# A minibinder against a bacterial PadR family transcriptional regulator

Target sequence: MRIGKDLVAAAATPVVLGILADGESYGYAILQRISELSGGELAWSDGMLYPLLHRLERLGHVESEWRQAPGGRPRKHYRLSRQGEGVLADQRAQWNVVASVLDQVWPGGPDDRRPRLALGMG

Starting binder: SELLTVDEVKEALHDGGVYNEEFFEKVKKVAGSKGSITKSEFRSLLEKNRHLLYGITPKEIDEFVNN

Backbone model:
Amino acid sequence: MRIGKDLVAAAATPVVLGILADGESYGYAILQRISELSGGELAWSDGMLYPLLHRLERLGHVESEWRQAPGGRPRKHYRLSRQGEGVLADQRAQWNVVASVLDQVWPGGPDDRRPRLALGMG
Amino acid sequence: SELLTVDEVKEALHDGGVYNEEFFEKVKKVAGSKGSITKSEFRSLLEKNRHLLYGITPKEIDEFVNN
């Protein structure tokens, strides 16, 4: 199943900050990781990542540094700043609230009291 | 060194964290059938299209082209 573009865009900040919480990375590697996490869905474009990284850097949530690649051109690397760690924690808390509300209102959630057919259930 | 292929431009834009598909289409149009642009053309494109490059500053453009 492919994740819709509106939903990908809404989750973009916590996804990128979460990836950088695992360690510093560079644009192409971040794009690869996002593709892997989305199961190869093409909802993320190159044009979604770089504006977000630039904005996060201006806000001080992400820091960047040019690093010399072996035998190649310098490559811009990104890392989560200390302030960015706080933003990530806040984003996680907010998404937990959203997920809890959605779980309560969807069919088959904790508050769903409709009878189920017992085919193969214990 | 004064000529950059379309592929070299694409890689440079990724390495510098400013790749934008709309901007890259403009690069391809300037390159035409030759498949390359000069560094002067690349700098001009960057300066004229800063709005597509996430607000890249003139100082950043200078560092980018010279790397």

All structures and changes in binding described here are computed predictions, not laboratory measurements.

## The first helix and the loops near target Y50

Step 1. With H14K in place, predicted binding is weaker than for the parent, the best design so far and here the starting one. H14, in the binder's first helix, lies against target D46 and Y50 and hydrogen-bonds to Y50. Lysine might seem a natural partner for the acidic D46, but it lacks a ring to rest against the tyrosine. That explanation is tentative, since the variant cannot be placed reliably on the target.

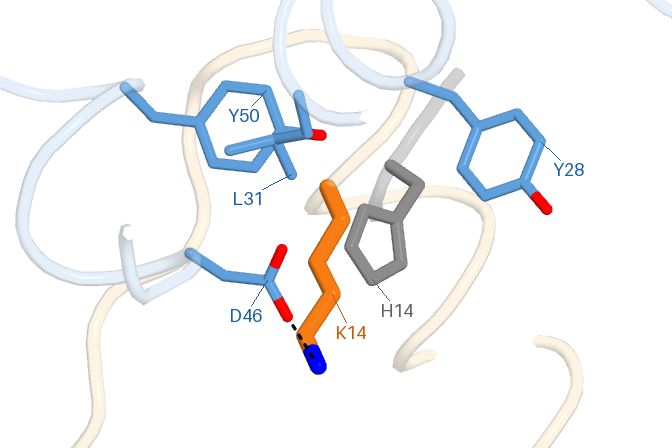
H14K near target Y28, L31, D46 and Y50, with the old side chain gray, the new one orange and target residues blue. These views use one predicted model apiece and draw its polar contacts as dashes; the text counts only contacts that most of the models share.

Step 2. Owing to H14D/G16L, the modelled complex weakens. Aspartate puts a negative charge near target D46, while leucine adds bulk where binder G16, at the end of the first helix, only grazes target W66 and K76. Either could be responsible, and there is no dependable structure to consult.

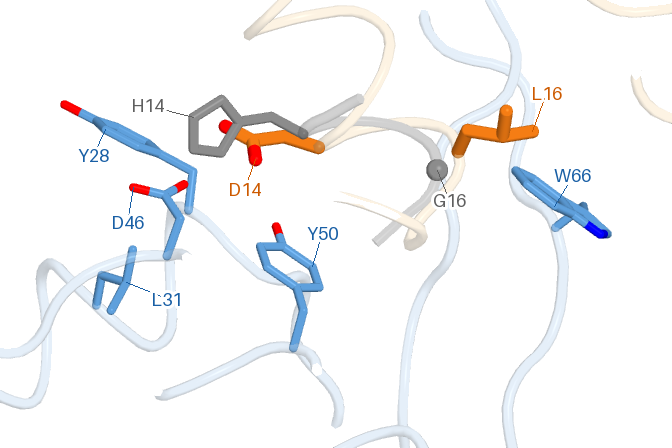
H14D/G16L with target Y28, L31, D46, Y50 and W66.

Step 3. After Y54F/E60D, the binder is expected to match the parent in affinity. At binder loop position 54, phenylalanine keeps the packing against target Y50, P51 and H54, though a backbone hydrogen bond to H54 disappears. In the fourth helix, E60 only brushes target H54, whereas D60 packs against and hydrogen-bonds to target W66 and forms a salt bridge with K76. Binder E63 also meets W66. These extra contacts bring no net gain, so neither mutation is kept.

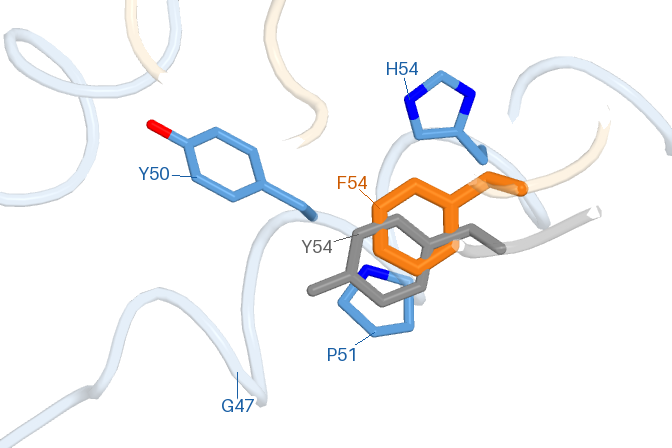
Y54F beside target G47, Y50, P51 and H54.

Step 4. Y19T leaves predicted affinity greatly diminished. In the parent, this loop tyrosine rests on target D46 and Y50, the same pair that binder H14 touches. A short, branched threonine probably cannot cover that surface, although the variant's position on the target is too uncertain to confirm this.

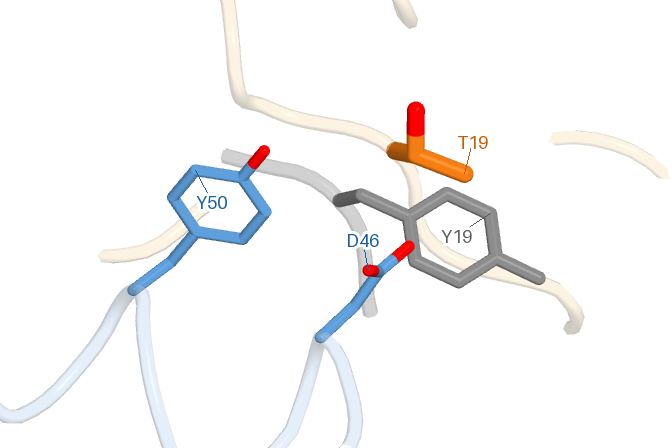
Y19T beside target D46 and Y50.

Step 5. Here is what E21P does: it raises predicted affinity. The glutamate, in the binder's second helix, has no consistent contact with the target, while proline settles against target G47. Glycine leaves its backbone exposed, which suits a compact ring. Proline may also steady the start of the helix, and it removes a negative charge near target D46. E21P is carried forward.

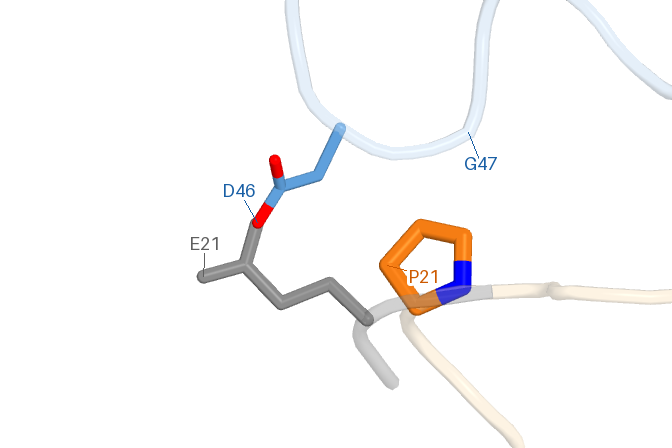
E21P with target D46 and G47.

## The turn after the first helix

Step 6. The prediction is that G16W/G17W greatly weakens the interface. Binder G16 sits close to target W66 and K76, and G17, in the adjoining loop, makes a backbone hydrogen bond to target H54. Two tryptophans could crowd this junction or distort a turn that relies on glycine's flexibility. No trustworthy bound arrangement emerges, and the two effects cannot be separated.

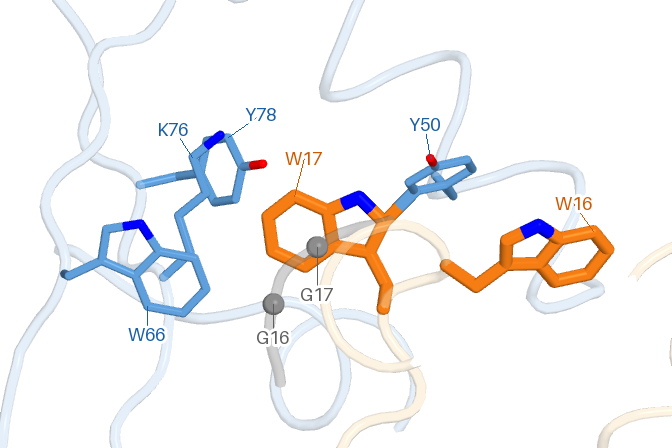
G16W/G17W among target Y50, W66, K76 and Y78.

Step 7. With V18I in place, computed binding is weaker than for the parent. The loop valine only skims target Y50 and H54, and isoleucine makes no lasting contact. Elsewhere, binder H14 switches its hydrogen bond from target Y50 to D46, P21 leaves target G47, and Y54 leaves target Y50. Binder E60 gains a salt bridge to target K76 and E63 meets W66, apparently without compensating. One extra carbon may be enough to shift how the binder sits.

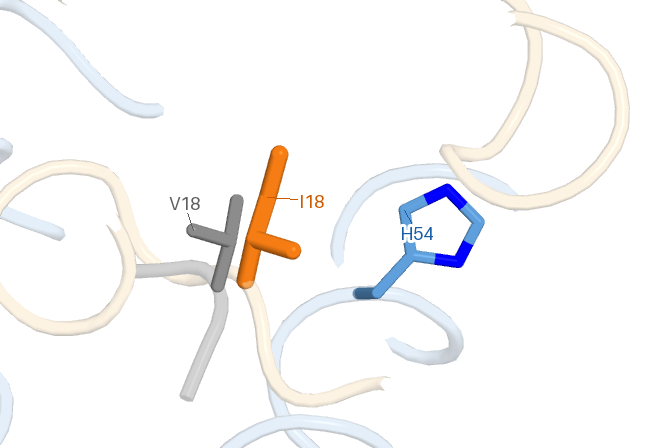
V18I beside target H54.

Step 8. Owing to G17L/P21H, the predicted complex weakens sharply. Leucine replaces the glycine whose backbone bonds to target H54, and histidine replaces the proline that rests on target G47. Crowding at the turn and loss of the proline's fit are both plausible, but the variant's own contacts cannot be read with confidence.

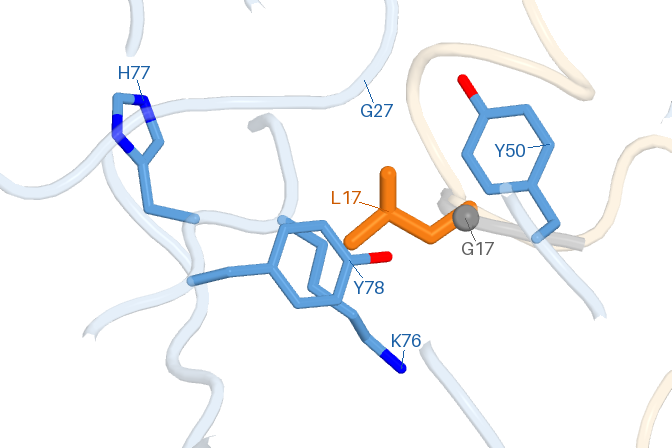
G17L, with the variant laid onto the parent's pose, near target G27, Y50, K76, H77 and Y78.

## The patches around target W66 and Y50

Step 9. After E63I, the binder shows a predicted gain in affinity. E63, in the fourth helix, has no steady partner in the parent, whereas isoleucine packs against target W66 and P74. Both rings offer nonpolar surface, which likely suits a hydrocarbon better than a carboxylate. Binder E60 now also lies against W66 and forms a salt bridge with target K76, and binder N67 reaches P74. E63I joins the parent.

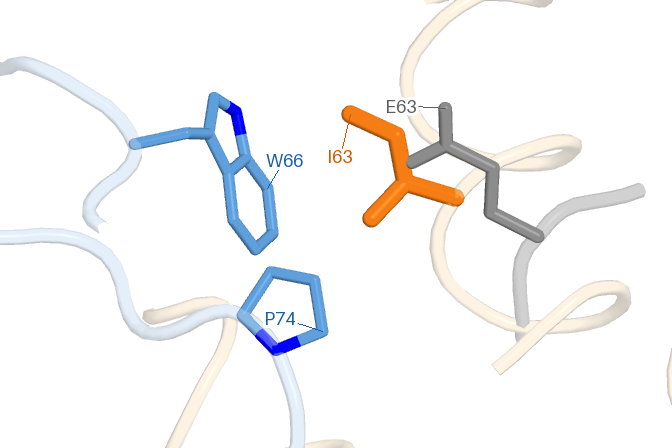
E63I with target W66 and P74.

Step 10. H14R/Y19F leaves computed affinity diminished. In the parent, H14 touches target Y28 and Y50 and hydrogen-bonds to Y50 through both backbone and side chain. Arginine keeps the Y28 contact and the backbone bond and adds a salt bridge to target D46, but gives up the other Y50 contacts. Binder F19 covers D46 and Y50 as tyrosine does, so suspicion falls on position 14, though this pair cannot settle the matter.

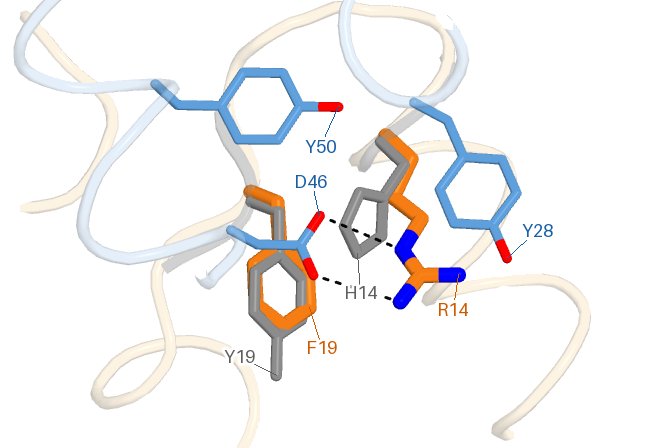
H14R/Y19F beside target Y28, D46 and Y50.

Step 11. Here is what H14R does alone: it lowers predicted affinity. Arginine lies against target Y28, D46 and Y50 and again forms the salt bridge, while binder D15 gains packing on target R73. The side-chain hydrogen bond to Y50 is still missing. Y19F is therefore not needed for a loss, and histidine's fit against Y50 seems worth more than a charge pair, perhaps because water competes for exposed charges.

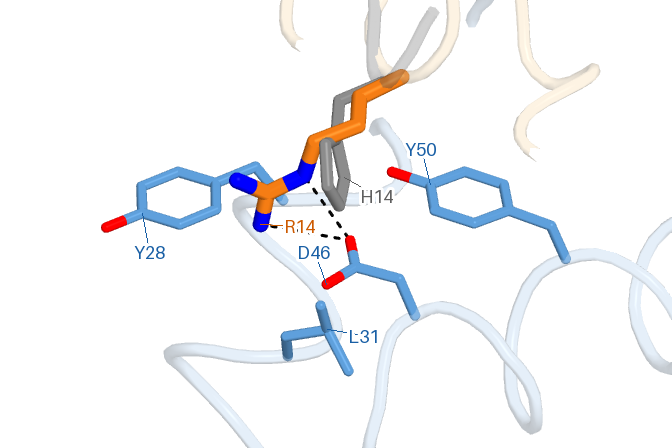
H14R near target Y28, L31, D46 and Y50.

Step 12. The prediction is that G17S/F64I strengthens the interface. Serine preserves the backbone hydrogen bond to target H54 and adds contacts with target Y50, K76 and Y78, suggesting room for a small side chain. In the fourth helix, isoleucine touches target W66, as phenylalanine does. Binder H14 loses its backbone bond to Y50. Serine makes the more visible change, but neither mutation is tested alone, and both are carried forward.

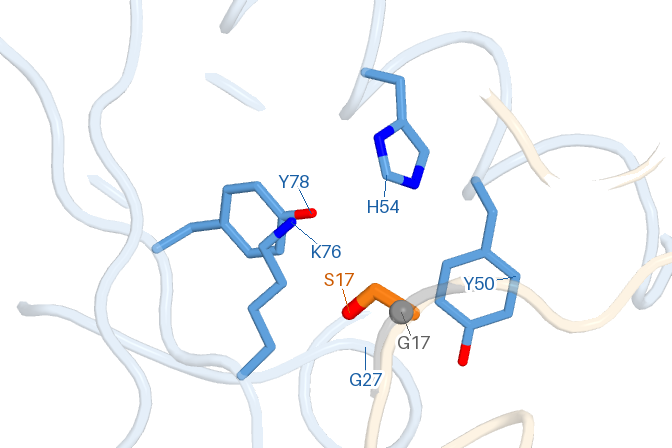
G17S among target G27, Y50, H54, K76 and Y78.

Step 13. With H14N in place, modelled binding is weaker than for the parent. Asparagine retains a hydrogen bond to target Y50 but no longer packs against it. Binder K10 also loses its salt bridge to target D46, and S17 its contact with target K76. Read alongside H14R, this suggests that position 14 needs both packing and a side-chain hydrogen bond to Y50, which histidine supplies together.

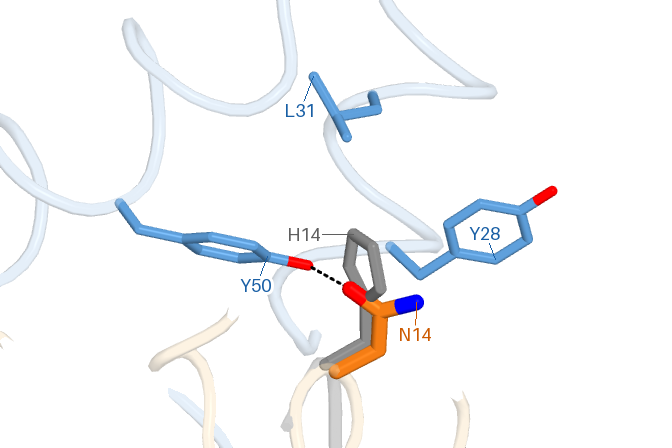
H14N with target Y28, L31 and Y50.

## Along target R73 to K76

Step 14. Owing to G16W, the computed complex becomes much weaker. Where glycine hardly reaches target W66 and K76, tryptophan presses on W66 and R73 and hydrogen-bonds to the backbone of P74. Binder A12 also meets R73, and S17 bonds to the backbones of target G27 and K76. These added contacts do not explain the loss. One possibility is that fitting a large ring into this narrow space strains the complex.

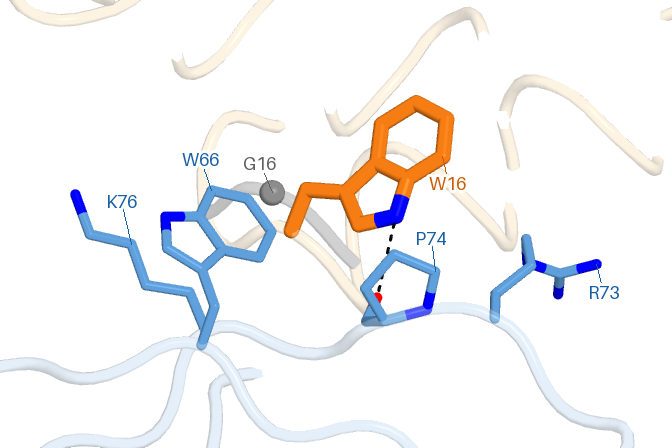
G16W among target W66, R73, P74 and K76.

Step 15. After N67Y, predicted affinity is on a par with the parent's. Asparagine, the binder's C-terminal residue, touches target R73 and P74, while tyrosine touches only R73. A chain end is often mobile, which may be why the exchange matters little. The parent keeps N67.

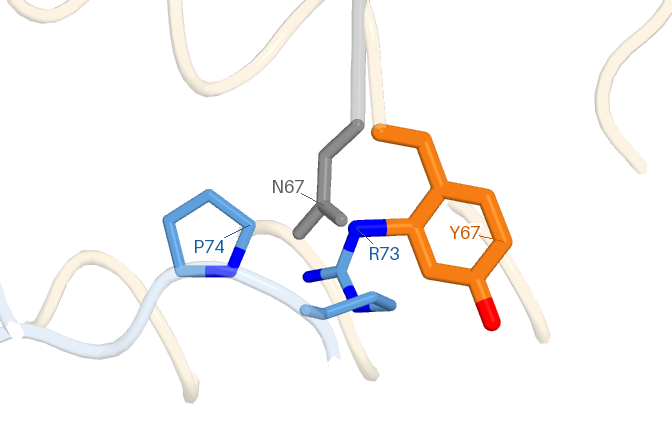
N67Y beside target R73 and P74.

Step 16. D15E leaves expected affinity diminished. From the first helix, D15 forms salt bridges with target R73 and R75, rests against R75, and makes a backbone-to-backbone hydrogen bond with K76. Glutamate keeps that bond and touches both arginines, but holds a salt bridge only with R75. The charge is the same, so the extra carbon probably carries it past the spot where it can serve both.

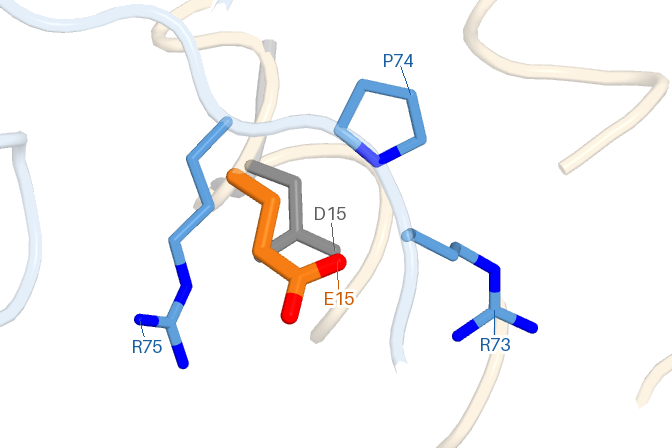
D15E with target R73, P74 and R75.

Step 17. Here is what G16I does: it lowers predicted affinity sharply. Isoleucine gains packing against target W66, but binder E60 loses its hydrogen bond to that ring, I64 loses contact with it, and S17 parts from target K76. The new side chain seems to displace its neighbours. Together with G16W, this suggests that glycine is valuable here for the space it leaves.

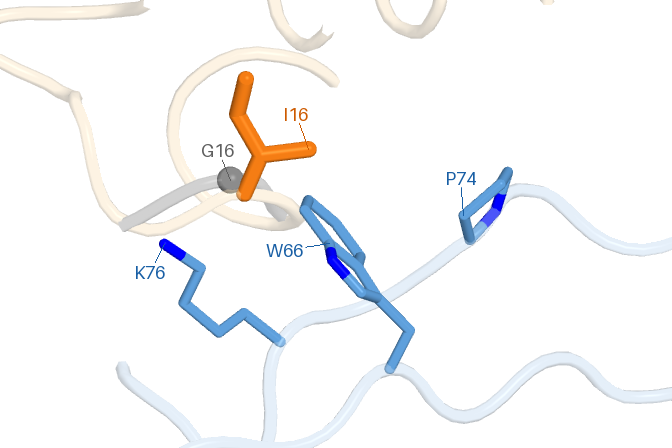
G16I near target W66, P74 and K76.

## Around target H54 and Y28

Step 18. The prediction is that Y54R greatly weakens the interface. The binder's tyrosine lies across target Y50, P51 and H54, whereas arginine makes only a backbone hydrogen bond to H54. The salt bridge from binder K10 to target D46 also goes. Since phenylalanine preserves the packing in step 3, the aromatic ring is probably what counts.

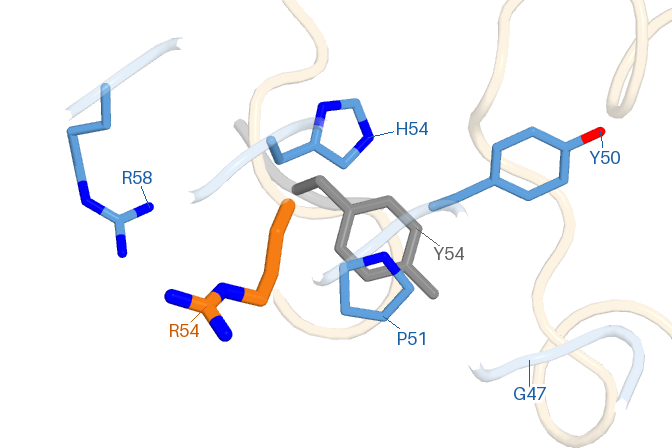
Y54R beside target G47, Y50, P51, H54 and R58.

Step 19. With E11D in place, predicted binding is stronger than for the parent. This first-helix residue trades a salt bridge with target R73 for a hydrogen bond to target Y28. Binder D15 already pairs with R73, so a separate anchor may be more useful, and a shorter side chain gives up less freedom on binding. E11D is kept.

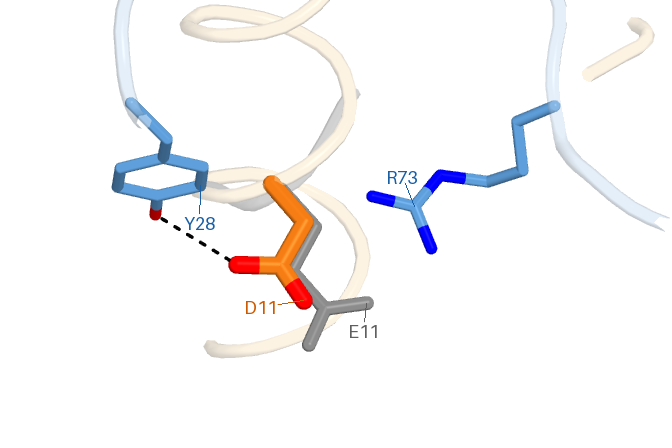
E11D with target Y28 and R73.

## The whole interface

The best design of the series carries E11D/G17S/E21P/E63I/F64I. It is predicted to bind far better than the starting binder, and its interface is modelled with confidence.

Its sequence: SELLTVDEVKDALHDGSVYNPEFFEKVKKVAGSKGSITKSEFRSLLEKNRHLLYGITPKEIDIIVNN

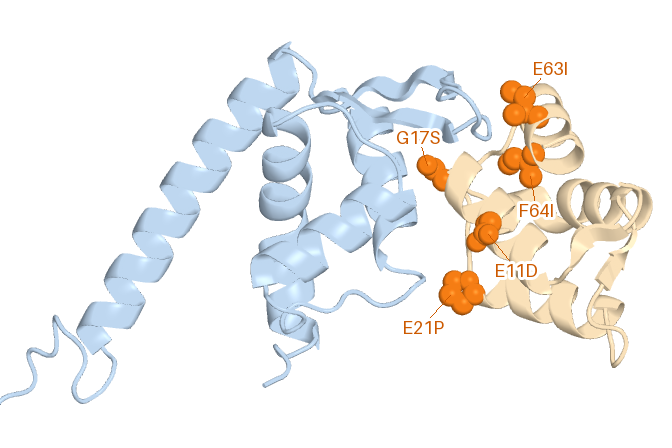
The whole final complex, with the target pale blue, the binder pale orange and side chains that differ from the start as orange spheres.

Around target Y50, the predictions favor rings on the binder: histidine at 14 to pack and hydrogen-bond, and aromatic side chains at 19 and 54. Nearby, they favor proline at 21 against target G47. At target W66 and P74, they prefer nonpolar isoleucine to glutamate at binder position 63, with I64 and E60 also touching W66 and E60 pairing with target K76.

Along the binder's first helix, the predictions favor short acidic side chains: aspartate at 15 for target R73 and R75, and at 11 for target Y28. Binder K10 pairs with target D46. At the turn, they favor glycine at 16 and a small residue at 17, although serine's benefit is seen only together with F64I, and larger residues there are tried only in double mutants.

The changes to avoid, by these predictions, are bulk at binder position 16, isoleucine at 18, a longer acid at 15, and loss of the ring at 14, 19 or 54. An added contact or an opposite charge is not enough in itself, and should be weighed against the interactions it displaces.